The starting design is a nanobody modelled against the immunity protein Imm1 from Streptoalloteichus, lying across a set of the target's strands and their neighboring loops. The structures and binding effects described here come from computation, not experiment. Residues are numbered sequentially along each chain, not by an antibody scheme.

The target sequence is MAHQLEVYYEFEHDDEPVVVATPEQAGEVLERMRAAYAGRRPVMAQVVIAGSTGFEHLHVGVDGEVGVVSFTGPAGGFHSLGDPAPGEVTFYYGGHNRELPANARVPLADVKHAMAEFLTSGGKRPSCLRWQPMAMM

The starting nanobody is QVQLVESGGGLVQAGGSLRLSCAASGSVSSIDIIGWYRQAPGKERELVAAIIYSLGKIYYADSVKGRFTISRDNAKNTVYLQMNSLKPEDTAVYYCAALVLSRSVYYWGQGTQVTVSS

Structure prediction before any mutation:
Amino acid sequence: MAHQLEVYYEFEHDDEPVVVATPEQAGEVLERMRAAYAGRRPVMAQVVIAGSTGFEHLHVGVDGEVGVVSFTGPAGGFHSLGDPAPGEVTFYYGGHNRELPANARVPLADVKHAMAEFLTSGGKRPSCLRWQPMAMM
Amino acid sequence: QVQLVESGGGLVQAGGSLRLSCAASGSVSSIDIIGWYRQAPGKERELVAAIIYSLGKIYYADSVKGRFTISRDNAKNTVYLQMNSLKPEDTAVYYCAALVLSRSVYYWGQGTQVTVSS
């Protein structure tokens, strides 16, 4: 079964999301996000499997040559885990700022691989990354 | 900050119904996902039902589909779980949980006990 992603990173996408049908297109949309926000601010997209009734979804952020990934599923929320770093990083998302731990940053190539794996697996948490749980309060 | 207060739990005979309420307060406009988990003694917490605002979707666990309905009253900032055709296996503490993506934080209520007697 071939899956597609719906990707949302601009307000207009609420009506017409960016459709991704192949791993190559996943990389292309991340490059478009990077280019659109170059010199402005890091940007984040919401990513879902088109037509899915499942709980799983992904958020992907781009900041130059690095990015972040968050996965939300029935077992909880998770961020990518990269090199140690203190503090937070901030991404523009839906007209708001979203904070993530600074150690969630990974190379953009890893964000591309994760998004492609989310597509091909039909919404499973990408295995190509290390993960840390989101905070609980 | 978000605060969640559950109510509506109790003792009910199998086949009966209960309606749980989760009143949300504080930064409620920041909530991206809100829903219900349950935990029976000696078991892991299980996601039961959720409203995913960012996706416009409602999720149900297979074990409750057709029996439980999640809904929201936006004016009251309250989420409900209507539980019908209750079974002893539904006995658990039910927790309201909210994910605020801007802070990357899950907020949890204190839980409400549901006991279904045979």

The binder's Ile33, Leu47, Ile52 and Tyr59 gather around target Phe55, while Ser54 and Leu55 in CDR2 reach target Gln46 and Val48. CDR3 and the framework residue after it make backbone hydrogen bonds to target Arg98, Glu99, Ala135 and Met137. This is the working design until a mutant improves on it.

S54F replaces a CDR2 serine that hydrogen-bonds to target Gln46. Does it leave predicted binding better or worse? Worse. The pose shifts, with the ring settling against target Tyr8, Tyr9, Phe11, Tyr93 and Gly94, and CDR3 loses its hydrogen bonds to target Glu99. The new packing apparently cannot repay that displacement.

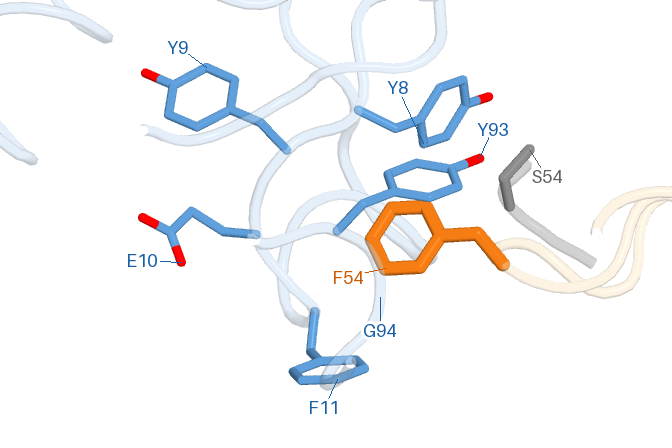
S54F near target Tyr8, Phe11 and Tyr93, with the old binder laid onto the new pose, the old side chain gray, the new one orange and target residues blue. Only one of the repeated predictions is pictured each time, with dashes for its possible hydrogen bonds; the discussion ignores those that don't recur across predictions.

L55S changes the CDR2 leucine resting on target Gln46 and Val48. Is binding predicted to be lost? Yes, it declines sharply, and no reliable pose emerges. Serine is probably too small and polar to cover that patch.

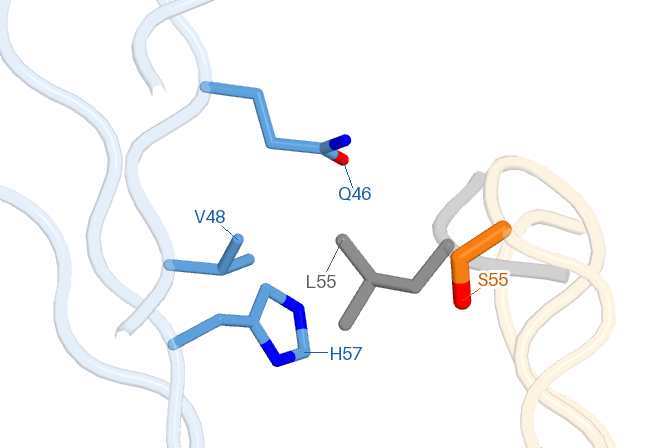
L55S laid onto the earlier pose, beside target Gln46, Val48 and His57.

I52V, S102T and S104Q come together. In CDR2, Ile52 touches target Phe55; in CDR3, the Ser102 backbone and Ser104 side chain bond to the backbone of target Glu99. Is this a predicted gain, a loss or neutral? A loss. Val52 and Thr102 keep the old contacts, but Gln104 trades its hydrogen bond for packing on target His79. That trade may be the cost, though the mutations are not separated.

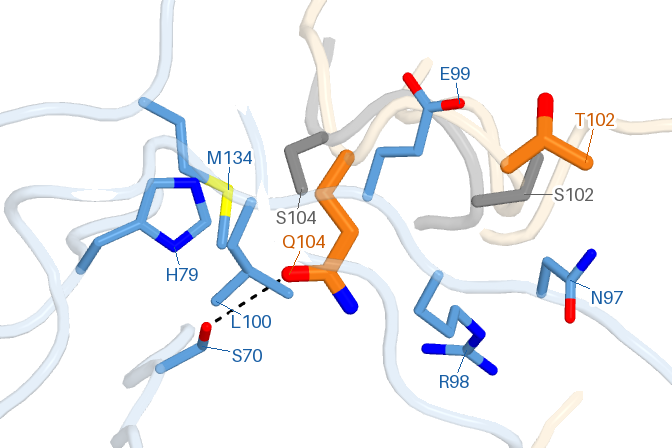
S104Q and S102T near target His79, Arg98 and Glu99.

Y59Q, L101M and Y106D alter a CDR2 tyrosine on target Phe55, a CDR3 leucine on target His59 and Arg98, and a CDR3 tyrosine on target Gly76 and Met136. Is this mutant expected to bind more strongly or more weakly? Far more weakly, with no dependable pose. Replacing both rings with polar groups plausibly strips away packing, but no single mutation can be blamed.

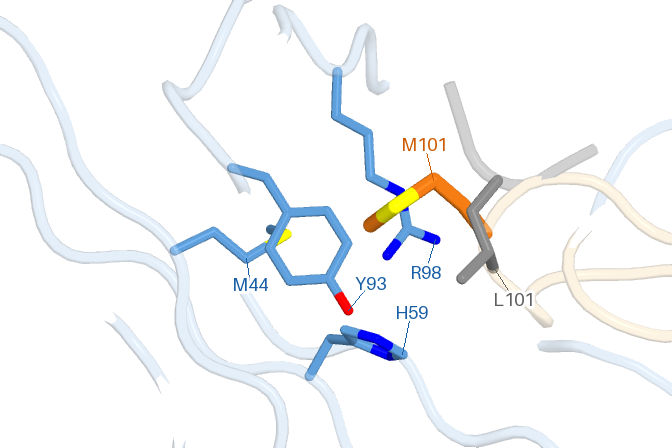
L101M laid onto the earlier pose, near target His59, Tyr93 and Arg98.

L101F, S102Q and V105L all fall in CDR3, where Leu101 meets target His59 and Arg98, Ser102 pairs with target Glu99, and Val105 touches target Ala135 and Met137. Does modelled binding come out better or worse? Better, and all three enter the working design. Phe101 adds contact with target Tyr93, Gln102 keeps the backbone pairing, and Leu105 rests on Ala135. Larger side chains may fill the interface more fully, though this mutant cannot show which matters.

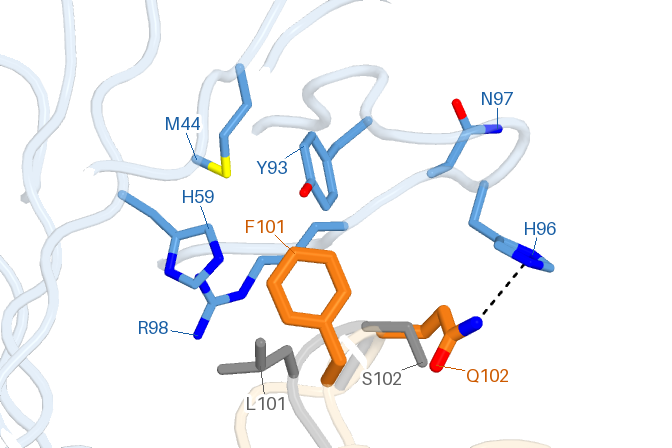
L101F and S102Q near target His59, Tyr93, His96 and Arg98.

L55S returns in this new setting, where the leucine touches target His57 as well as Gln46 and Val48. Does predicted binding suffer? Yes, severely, again without a credible pose. The altered CDR3 seems unable to make up for the missing leucine.

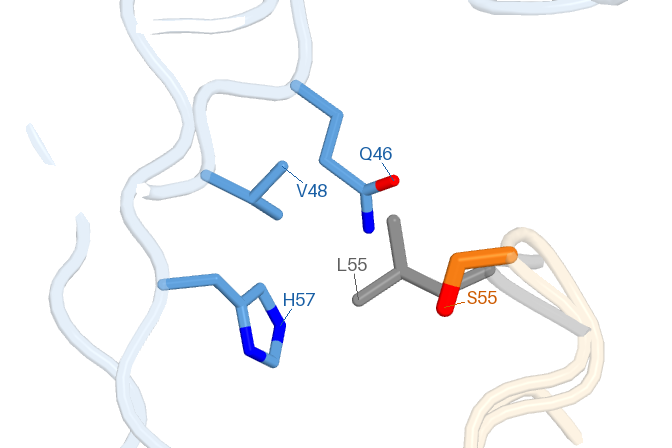
L55S beside target Gln46, Val48 and His57.

I52T, F101T and L105W replace binder residues lying, respectively, on target Phe55 and His57, on His59, Tyr93 and Arg98, and on Ala135. Would you call the predicted effect a gain, a loss or neutral? A large loss, leaving the pose uncertain. The threonines offer less nonpolar surface and tryptophan may crowd its site; any of these could be responsible.

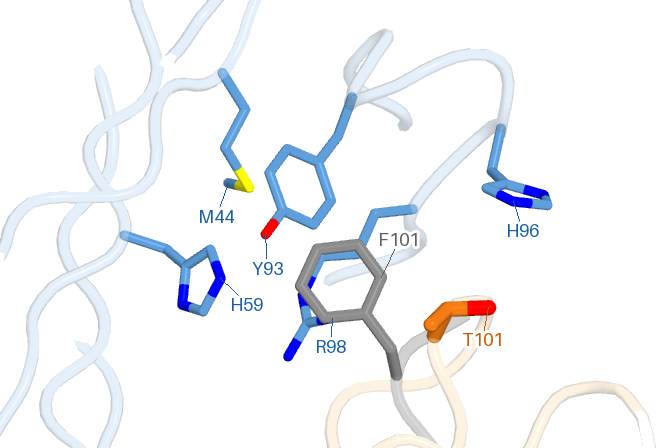
F101T near target His59, Tyr93 and Arg98.

I33F swaps the CDR1 isoleucine against target Phe55 for an aromatic ring. Is the mutant a stronger or weaker binder in the model? Weaker. The ring keeps Phe55 and reaches target Thr72, and binder Tyr106 gains a hydrogen bond to target Gly77, but binder Ser104 loses its bond to target Glu99. The added bulk may nudge CDR3 out of its preferred position.

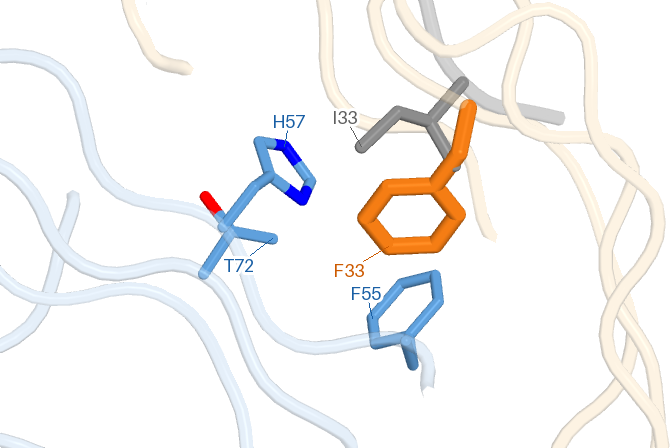
I33F beside target Phe55, His57 and Thr72.

F101L restores the original leucine where the binder's phenylalanine touches target His59, Tyr93 and Arg98. Is predicted binding better or worse? Neither; it looks about equal, and Phe101 stays. Leucine makes the same contacts, including the backbone bond to Arg98. This suggests that the earlier gain owed more to S102Q, V105L or both.

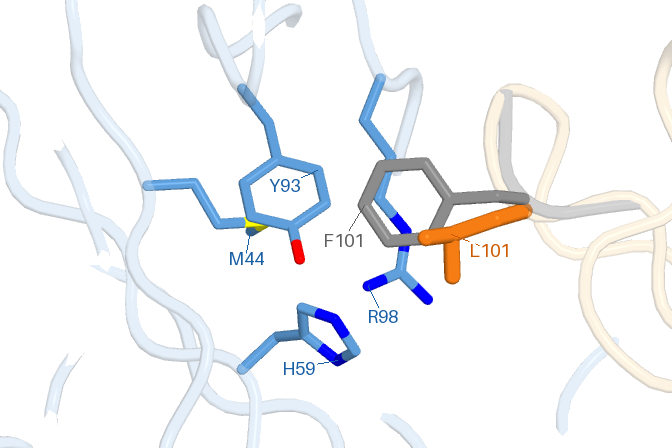
F101L near target His59, Tyr93 and Arg98.

Y59N, F101W and S104I change the binder's tyrosine on target Gly54 and Phe55, that same phenylalanine, and a serine hydrogen-bonded to target Arg98 and Glu99. Does the model lose binding? Yes, by a wide margin, and it finds no convincing pose. Lost ring packing, an oversized tryptophan and a missing hydroxyl are all possible causes.

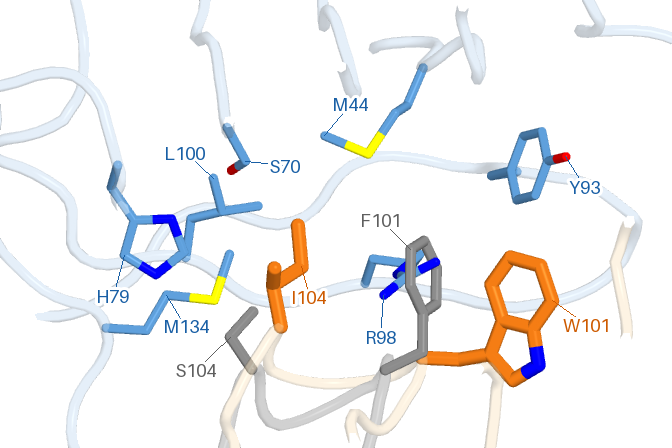
S104I and F101W near target His79, Tyr93 and Arg98.

I33L, Y59F and Y107W involve the binder's Ile33 on target Phe55, Tyr59 on target Gly54 and Phe55, and CDR3 Tyr107 on target Met137. Is the computed result a gain, a loss or neutral? A large loss. Each new residue keeps its predecessor's partners, although binder Phe101 loses its backbone bond to target Arg98. The contacts do little to explain so steep a drop.

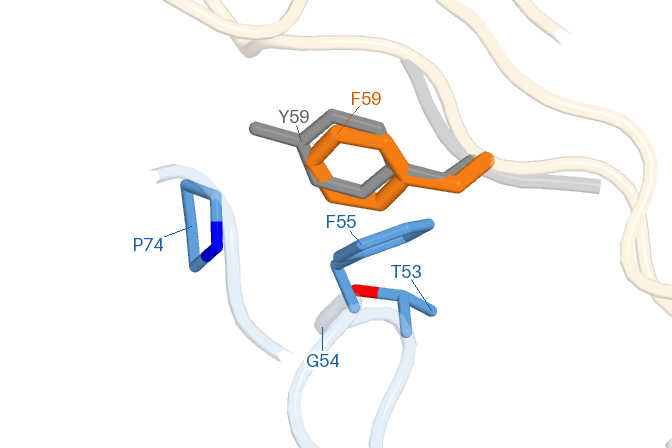
Y59F beside target Gly54, Phe55 and Pro74.

A50Y changes a CDR2 alanine that touches target Phe55. Should we expect a stronger or weaker binder? Much weaker, with no trustworthy pose. The alanine probably leaves room for the target's ring, which a tyrosine would obstruct.

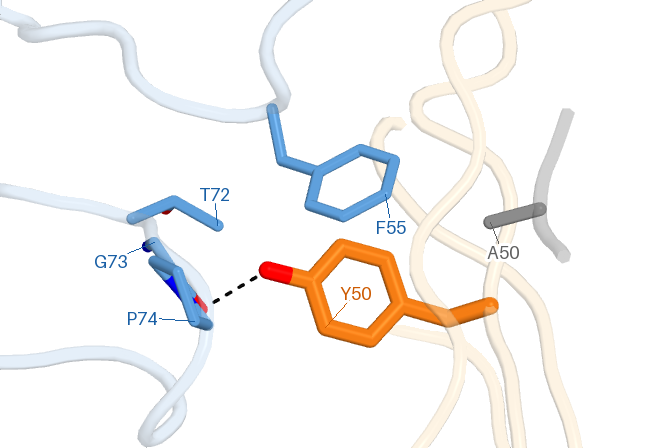
A50Y near target Phe55, Thr72 and Pro74.

K57R replaces a CDR2 lysine that hydrogen-bonds to the backbone of target Ser52. Is binding predicted to be better or worse? Better, so Arg57 joins the working design. It keeps that bond, adds one to the backbone of target Gly54 and lies against target Thr53. Arginine's broad, donor-rich tip likely suits the loop's exposed carbonyls.

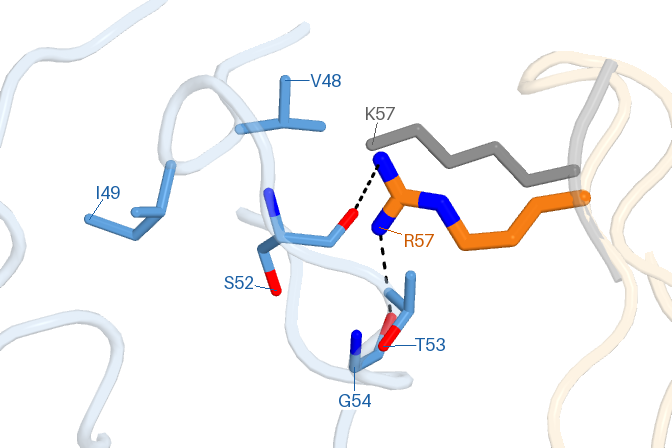
K57R beside target Ser52, Thr53 and Gly54.

A50L puts leucine in place of the binder's alanine against target Phe55. Is predicted binding lost? Yes, it falls steeply, and the pose cannot be placed reliably. Since leucine fares as tyrosine did, size looks like the problem, more than polarity.

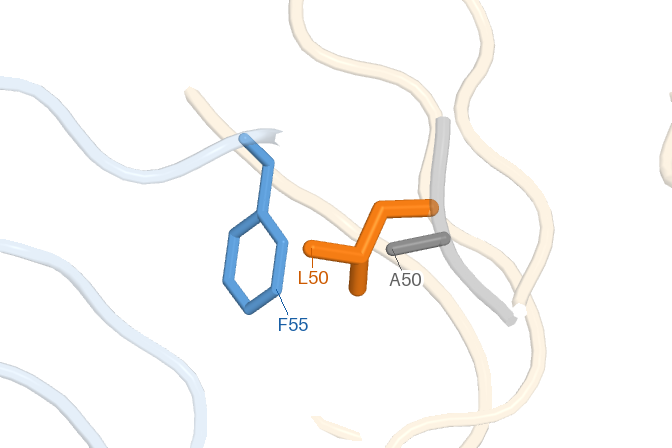
A50L next to target Phe55.

L99Q changes a CDR3 leucine that only grazes target Met134. Does the prediction show a gain, a loss or no change? A gain, and Gln99 is carried forward. It hydrogen-bonds to target Thr72 and Arg98 and packs against Met134. Binder Val100 gains a backbone bond to Arg98, while Phe101 and Gln102 settle on target His96, at the cost of some packing by Phe101 and Leu55. The amide probably satisfies polar partners that leucine could not.

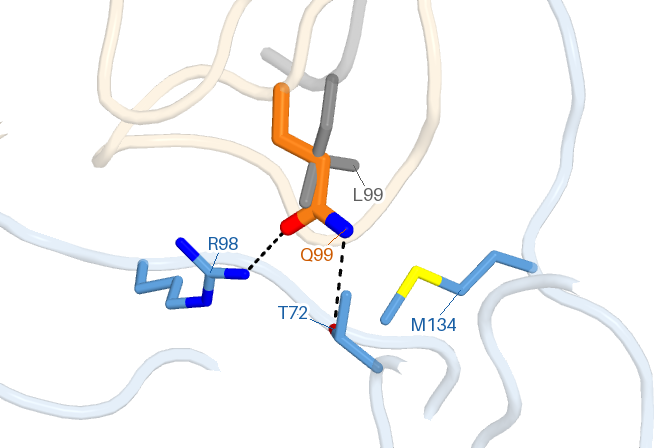
L99Q among target Thr72, Arg98 and Met134.

Y106S replaces the CDR3 tyrosine whose ring now rests on target Met134 and whose backbone pairs with target Ala135 and Met137. Is the modelled binder stronger or weaker? Far weaker. Serine keeps the pairing and touches target Met136, but the Met134 contact goes, as do the hydrogen bonds of binder Gln99 and Val100. The ring may both cover the methionine and brace that network.

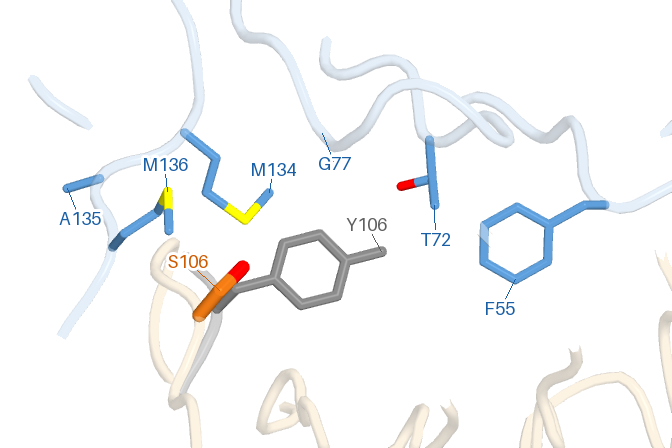
Y106S near target Met134, Ala135 and Met136.

Y59F, this time alone, removes the hydroxyl from the binder's tyrosine on target Gly54 and Phe55. Does predicted binding end up better or worse? Neither; it is about level, and Tyr59 stays. The ring keeps both contacts, although binder Arg103 loses a salt bridge to target Glu99. The hydroxyl seems dispensable, which points to I33L, Y107W or the combination as the source of the earlier drop.

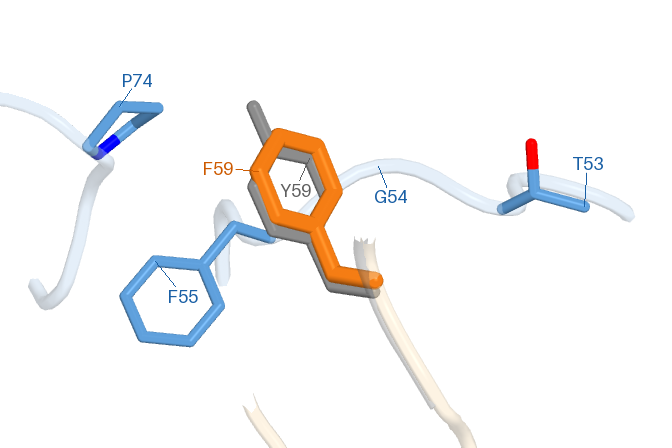
Y59F beside target Thr53, Gly54 and Phe55.

The best design overall carries K57R, L99Q, L101F, S102Q and V105L. It is predicted to bind far better than the start, with a confidently modelled interface.

Its sequence is QVQLVESGGGLVQAGGSLRLSCAASGSVSSIDIIGWYRQAPGKERELVAAIIYSLGRIYYADSVKGRFTISRDNAKNTVYLQMNSLKPEDTAVYYCAAQVFQRSLYYWGQGTQVTVSS

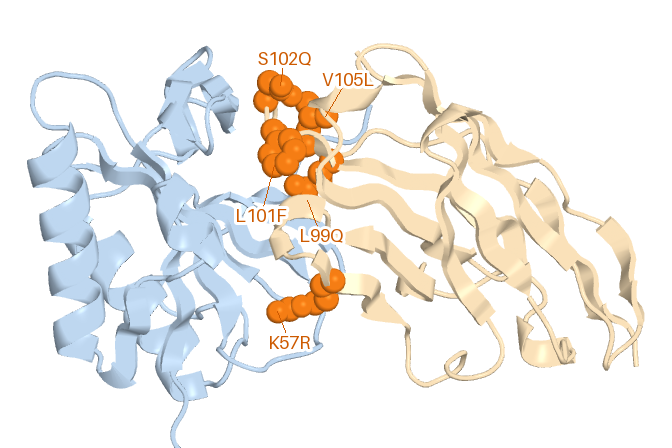
The final complex, with the target pale blue, the binder pale orange and side chains that differ from the start as orange spheres.

Against this target, the predictions favor a snug nonpolar cradle for its Phe55, built from binder Ile33, Leu47, Ile52, a small Ala50 and an aromatic ring at 59. Nearby, they favor binder Leu55 over target Val48, Ser54 bonding to target Gln46, and Arg57 along the backbone of the target's Ser52 to Gly54 loop.

In CDR3, they favor glutamine at 99 to reach target Thr72 and Arg98, phenylalanine or leucine at 101, and Tyr106 against target Met134, with backbone pairing to target Glu99, Ala135 and Met137 intact. Gln102, Ser104 and Leu105 are worth keeping, though none was tested alone. The predictions argue against added bulk at binder positions 33, 50 and 54, and against shrinking Leu55 or Tyr106 to a small polar residue.